# Designing a minibinder against a protein adenylyltransferase

The target is a protein adenylyltransferase, or possibly one domain of it. Its binding site centers on a helix with exposed hydrophobic side chains, bordered by strands, loops and charged residues.

Target sequence: MKKITDKKEEIISFISTHKAEFVQKYGVEKIGIFGSFARGDAYEGSDIDVVVELAKPDMFFLIGVKQAIEEAFGSKVDIVRLRNNMNVTLKRRIERDAIYV

The starting design is a helical minibinder of 94 residues: NLKKLLKDLEEFLKDFNKIYKEYEKEEDAKEKMKILKKMRKLLDKLSKKLRKFDEENPDISDEEEKKIYKKLDKIYRKVRPPLEYMEELAKREQ

Here is the predicted structure of the unmutated complex.
């Protein structure tokens, strides 16, 4: 079973390479992937699940990060902002699975 | 509340488009910079509204959050290219 593990590494590499830009332009404090790509069970049509922590809570900057990744990979990105009051099940999944770059 | 925020996002887009039309008509670099500063203030005002909404609504549902992100995504696709052009040109004027 092949994968998609190459795409995982490409996503991580892209985020790593562009992290300084995300910090400067969008106020990113932490950024990582979670979900199927982080777990290693993604398929070709899988969404890219991204988690971010912003220095200031600003949904507009969150969308900027989302679109930058979507444009690079041509894939749908589901972006989640870390919040104190986020859905507990989602929070636990991120804590368990996330790979921060 | 959510309905008010969504309305504020529409008003932002209208104001953005109006200011960008002023920018496109202007040929003088100093006047273009003044218009860019006006645009930056509009963006800052929107950012403050979004931050305030976040602080006041920590328990928004996933459905409500998705509506906001969908609207923001649409707006950002429209404003990002002209905003990047304006900022890039301003860098070259330094």
């Amino acid at each position: 079973m092949k994968k998609i593990t190459d795409k995982k590494e490409e996503i991580i590499s892209f985020i790593s390479t562009h992290k300084a830009e995300f910090v400067q332009k969008y106020g990113v404090e932490k950024i990582g992937i979670f979900g199927s790509f982080a777990r290693g069970d993604a398929y070709e049509g899988s969404d890219i699940d991204v988690v971010v922590e912003l220095a200031k809570p600003d949904m507009f900057f969150l969308i900027g990060v989302k679109q930058a990744i979507e444009e690079a990979f041509g894939s749908k990105v589901d972006i989640v902002r870390l919040r104190n009051n986020m859905n507990v099940t989602l929070k636990r999944r991120i804590e368990r699975d996330a790979i921060y770059v | 509340n959510l309905k008010k925020l969504l309305k504020d996002l529409e008003e932002f887009l209208k104001d953005f488009n109006k200011i960008y039309k002023e920018y496109e008509k202007e040929e003088d670099a100093k006047e273009k910079m003044k218009i860019l500063k006006k645009m930056r203030k509009l963006l800052d005002k929107l950012s403050k509204k979004l931050r305030k909404f976040d602080e006041e609504n920590p328990d928004i549902s996933d459905e409500e959050e998705k509506k906001i992100y969908k609207k923001l995504d649409k707006i950002y696709r429209k404003v990002r290219p002209p905003l990047e052009y304006m900022e890039e040109l301003a860098k070259r004027e330094q």

All structures and binding outcomes described here come from computational prediction, not measurement. Each trial mutates the template, meaning the best design so far, and is compared with it. Mutations always refer to the binder.

## The binder's second helix, connecting loop and start of the third helix

Trial 1 makes D59N in the loop, where the aspartate only grazes target N85. The mutation is predicted to be harmless, and the template stays. Asparagine makes the same marginal contact, so the negative charge seems dispensable.

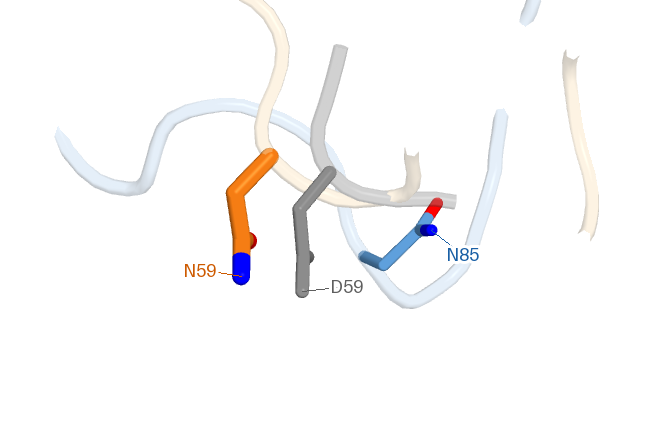
D59N beside target N85, with the old side chain in gray, the new one in orange and target residues in blue. Dashes in these pictures mark polar contacts in a single prediction; the text follows the consensus of the predictions, so the two can differ.

Trial 2 combines S47N/D62R. The serine hydrogen-bonds to target D58, while the aspartate hardly reaches target N87. Predicted affinity increases, and this becomes the template. Asparagine keeps the hydrogen bond and adds one to the backbone of target M59. Arginine forms salt bridges with target D49 and D78 and rests on L90, though near the target's positive R93. Either mutation could account for the gain.

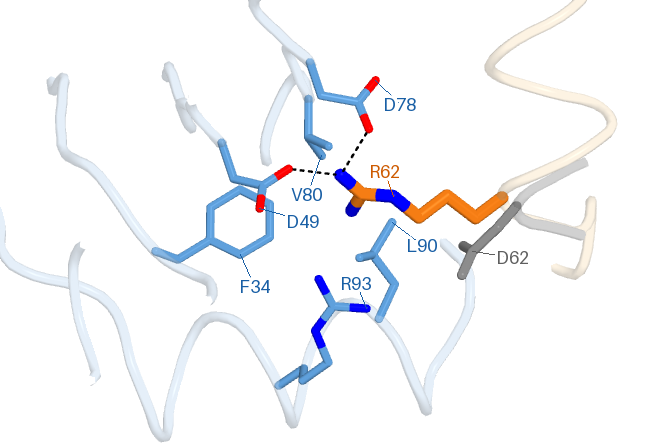
D62R, with the old binder laid onto the new pose, among target F34, D49, D78, V80, L90 and R93.

Trial 3, R62F, replaces that salt-bridging arginine. The modelled interface improves, and the phenylalanine is carried forward. Its ring lies against target F34, D78, V80 and L90. Covering this largely hydrophobic patch, with no repulsion from target R93, probably outweighs the lost salt bridges.

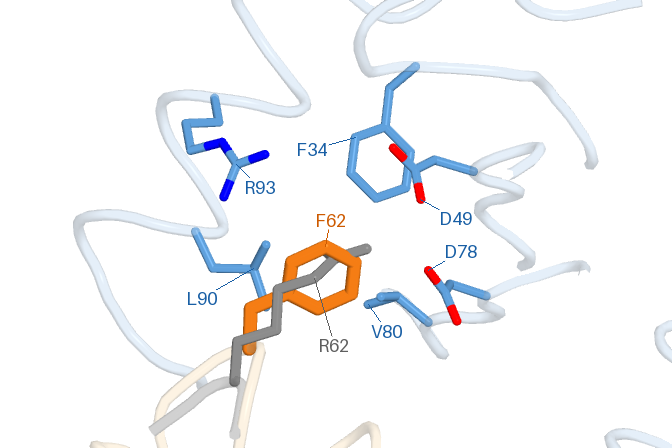
R62F among target F34, D49, D78, V80, L90 and R93.

Trial 4 makes R51L in the second helix, where arginine leans on target P57. Predicted affinity rises sharply, giving a new template. Leucine contacts both P57 and M59 of the target, and binder E55 gains a hydrogen bond to target N85. A nonpolar side chain likely suits these neighbors better than a flexible, charged one.

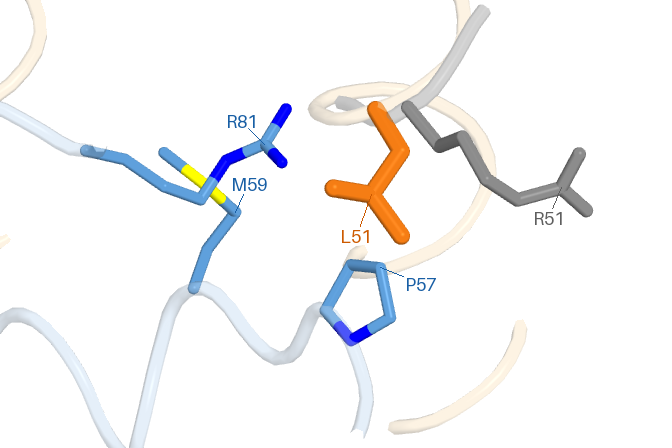
R51L near target P57, M59 and R81.

## Along the binder's paired helices

Trial 5 introduces E65P/Y76L in the third helix. The glutamate forms a salt bridge with target R83, and the tyrosine covers target F60 and I63. The pair is strongly disfavored by the calculation and is dropped. Proline makes no stable target contact, and leucine reaches only target I63. Proline may distort the helix and leucine may cover too little surface, but their effects cannot be separated.

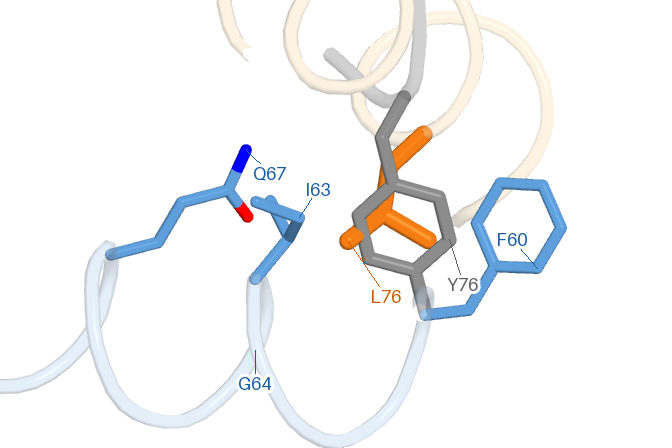
Y76L beside target F60, I63, G64 and Q67.

Trial 6 tests L50I/R77H. The leucine touches target M59, while the arginine lies along target Q67 and pairs with E70. Predicted affinity is about unchanged, so the template stays. Isoleucine retains its contact, whereas histidine only brushes target Q67. In this combination, the salt bridge appears replaceable.

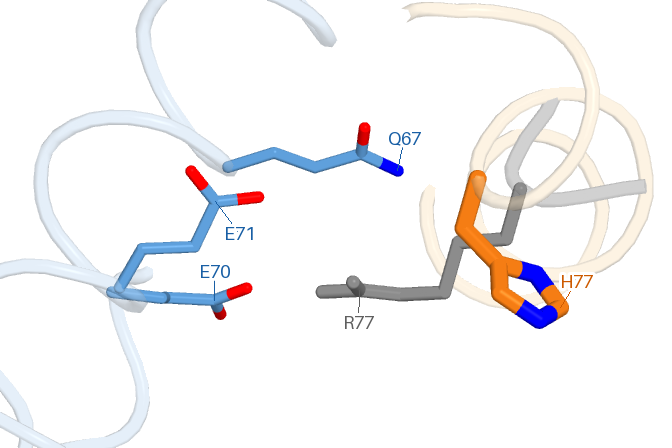
R77H near target Q67, E70 and E71.

Trial 7, R77E, reverses the charge of the same arginine facing target E70. Predicted affinity falls, and arginine is retained. Glutamate scarcely meets target Q67, and some distant contacts also disappear. An acid is probably unwelcome near target E70 and E71.

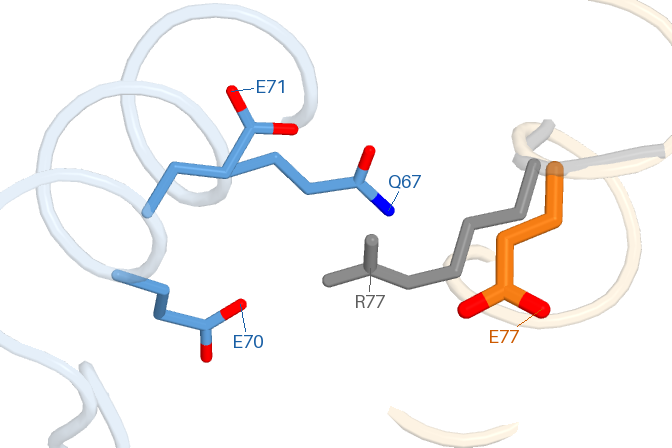
R77E near target Q67, E70 and E71.

Trial 8 makes L51I, at the leucine resting on target P57 and M59. The calculation shows no clear preference, and leucine stays. Isoleucine touches the same residues, suggesting that hydrophobic character matters more here than branching.

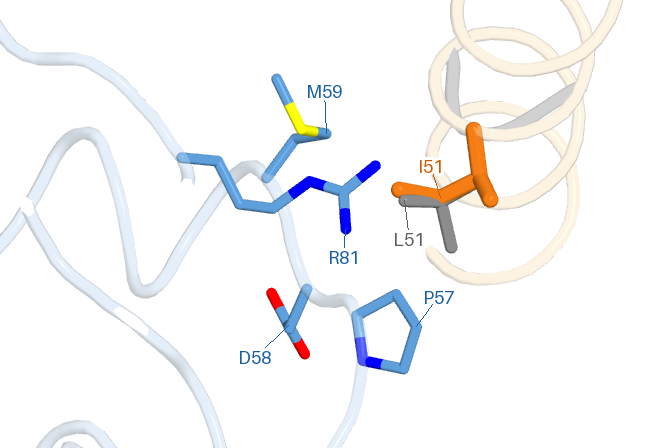
L51I beside target P57, D58, M59 and R81.

Trial 9, E65I, replaces the glutamate paired with target R83. The change is predicted to be harmless but is not adopted. Isoleucine only skims target I79 and L90. This salt bridge thus seems optional, and its loss alone is unlikely to explain trial 5.

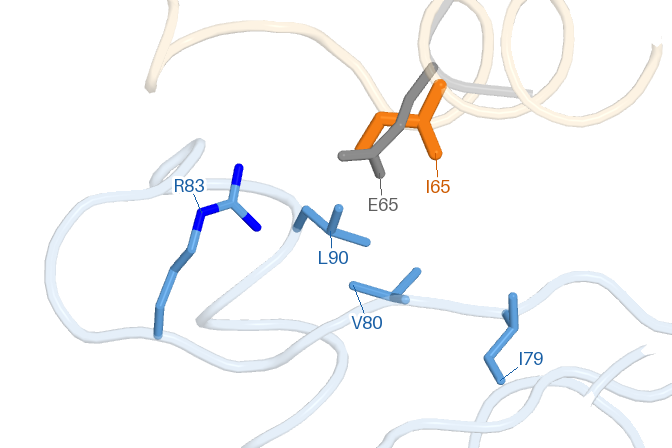
E65I among target I79, V80, R83 and L90.

Trial 10 makes R80Q, where arginine hydrogen-bonds to target Y26 and Q67 while lying near the target's positive K25. The modelled interface deteriorates, and the template is kept. Glutamine barely reaches target Q67, so arginine's length and hydrogen bonding seem worth the nearby like charge.

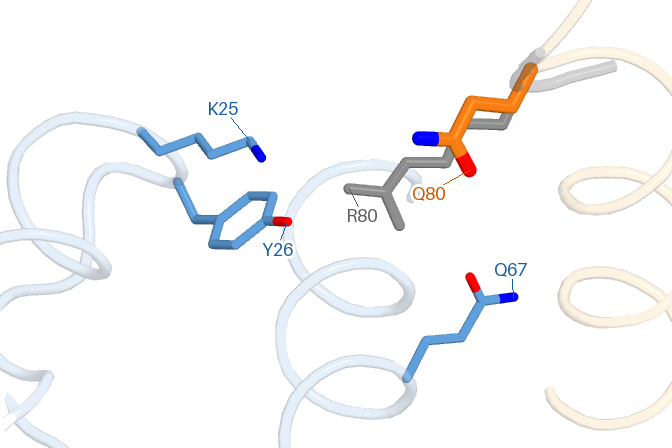
R80Q near target K25, Y26 and Q67.

Trial 11 combines L46M/R77Q. The leucine contacts target F60, and the arginine contacts target Q67 and E70. Predicted affinity decreases, and neither mutation is kept. Methionine still meets target F60 and glutamine still meets target Q67, but the salt bridge is gone. Since trial 6 tolerates that loss, the cause remains uncertain.

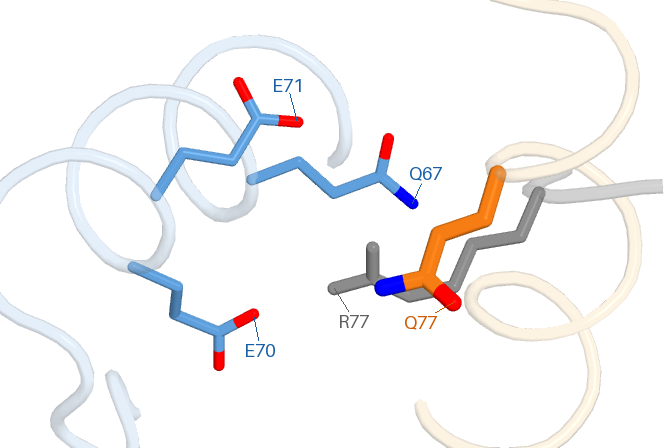
R77Q near target Q67, E70 and E71.

Trial 12 makes D59K in the loop between the helices, where the aspartate has a backbone hydrogen bond to target N87. The mutation is predicted to be harmful and is set aside. Lysine keeps that bond, so the contacts do not explain the result.

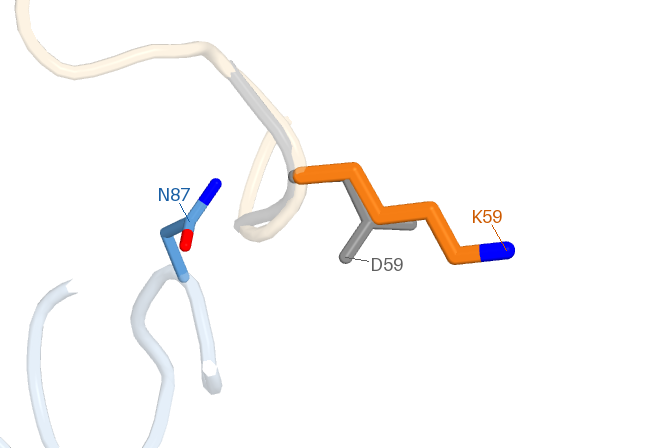
D59K beside target N87.

Trial 13, L43H/L50A, changes leucines that sit against target F60 and M59, respectively. The calculation disfavors the pair, and both leucines stay. The new residues keep those partners, and histidine adds a hydrogen bond to target D58. However, binder L46 loses target F60, and binder L51 loses target M59. Thinner hydrophobic packing may be responsible, through either mutation or both.

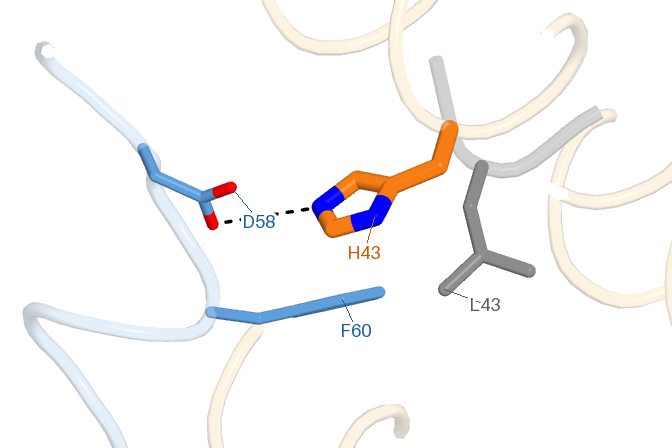
L43H beside target D58 and F60.

Trial 14 makes R77W, again at the arginine contacting target Q67 and E70. Predicted affinity falls steeply, and the template stands. Tryptophan lies against target Q67 and E71 with no salt bridge, and binder R80 loses its hydrogen bond to target Y26. Given the tolerance for histidine in trial 6, the larger ring may be disturbing this polar edge.

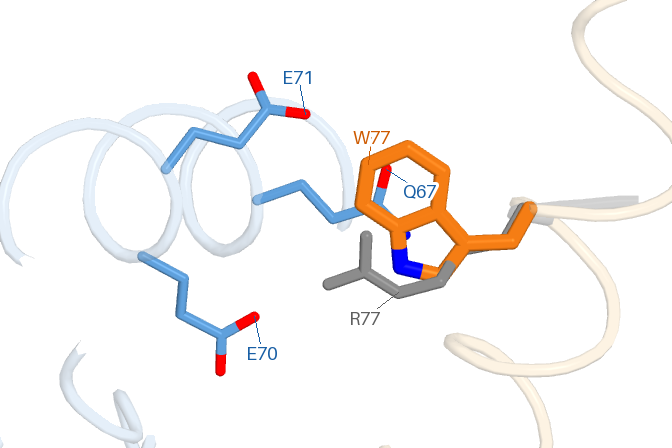
R77W near target Q67, E70 and E71.

## The face of the binder's third helix

Trial 15 tests Y69H, where tyrosine nestles among target M59, L62, I63 and I79. The mutation is predicted to be helpful and enters the template. Histidine still touches target I63 and I79 and adds a hydrogen bond to the I79 backbone. A compact ring that satisfies a backbone polar group plausibly fits better than a larger one with broader contacts.

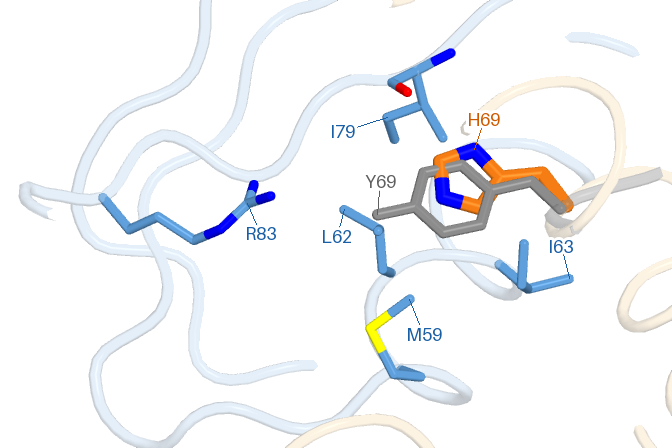
Y69H among target M59, L62, I63, I79 and R83.

Trial 16 combines L72F/E84K. The leucine contacts target M59, F60 and I63, while the glutamate forms a salt bridge with target K25 and a hydrogen bond to Y26. The modelled interface deteriorates badly, and the pair is discarded. Phenylalanine keeps the same partners, but binder L46 and L50 lose contact with target F60. Lysine gives up the glutamate's bonds and puts positive charge near target K25. Crowding and repulsion could both contribute.

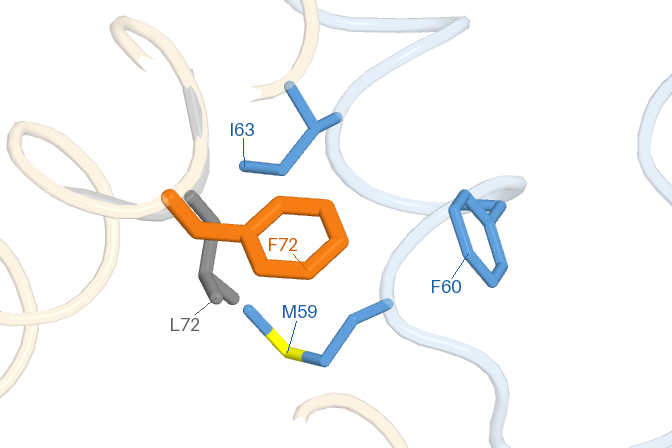
L72F beside target M59, F60 and I63.

Trial 17, L72Q, changes only that leucine on the target's hydrophobic helix face. Predicted affinity decreases, so leucine remains. Glutamine meets target M59 and I63 but not F60, which also loses binder L46, N47 and L50 while gaining binder F12. A polar amide probably unsettles this nonpolar cluster.

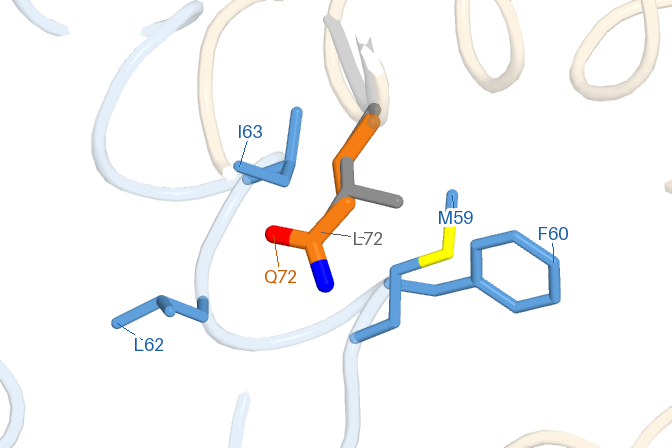
L72Q among target M59, F60, L62 and I63.

Trial 18 makes H69R, at the histidine that touches target I63 and bonds to the backbone of target I79. The change is predicted to be harmful, and histidine stays. Arginine contacts target L62 and I63, loses the backbone bond and approaches the target's positive R83. Both the lost bond and the repulsion are plausible causes.

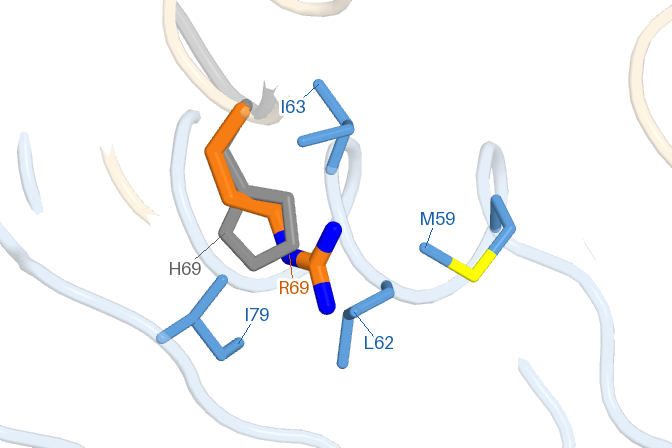
H69R among target M59, L62, I63 and I79.

## What this target wants from a binder

The best design comes from trial 15 and carries S47N/R51L/D62F/Y69H relative to the start. Its predicted binding is far better than the starting design's, and its interface is modelled with confidence.

Final sequence: NLKKLLKDLEEFLKDFNKIYKEYEKEEDAKEKMKILKKMRKLLDKLNKKLLKFDEENPDISFEEEKKIHKKLDKIYRKVRPPLEYMEELAKREQ

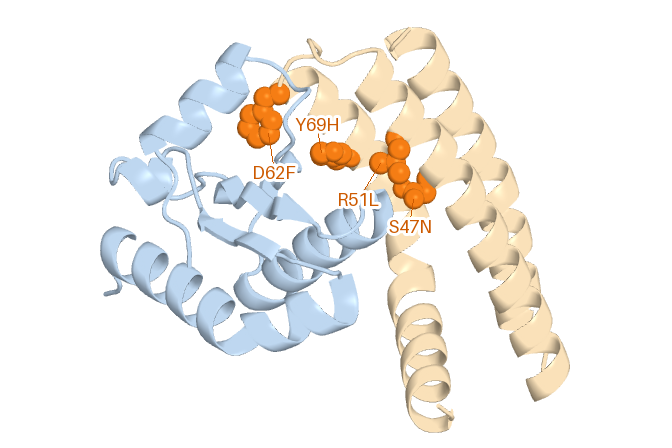
The whole final complex, with the target in pale blue, the binder in pale orange and side chains that differ from the start as orange spheres.

The predictions favor a hydrophobic center, with binder L43, L46, L50, L72 and Y76 covering target M59, F60 and I63. Beside it, binder position 51 does best with leucine or isoleucine against target P57 and M59. Toward the target's strands, the preferred binder residues are phenylalanine at 62, on the patch around target F34, V80 and L90, and histidine at 69, bonded to the backbone of target I79.

At the polar rim, the calculation favors keeping binder R80 within reach of target Y26 and Q67, and nothing tried surpasses arginine at binder position 77. Binder N47 bonds to the backbone of target M59, and binder E84 pairs with target K25, although neither is tested alone. The negative charges at binder positions 59 and 65 appear optional.

In the binder, the predictions argue against lysine at 59, arginine at 69, glutamine at 72 or 80, and glutamate or tryptophan at 77. Less certainly, because the evidence comes from paired mutations, they also discourage proline in the third helix, resizing the central hydrophobic side chains substantially, and placing lysine at 84 opposite target K25.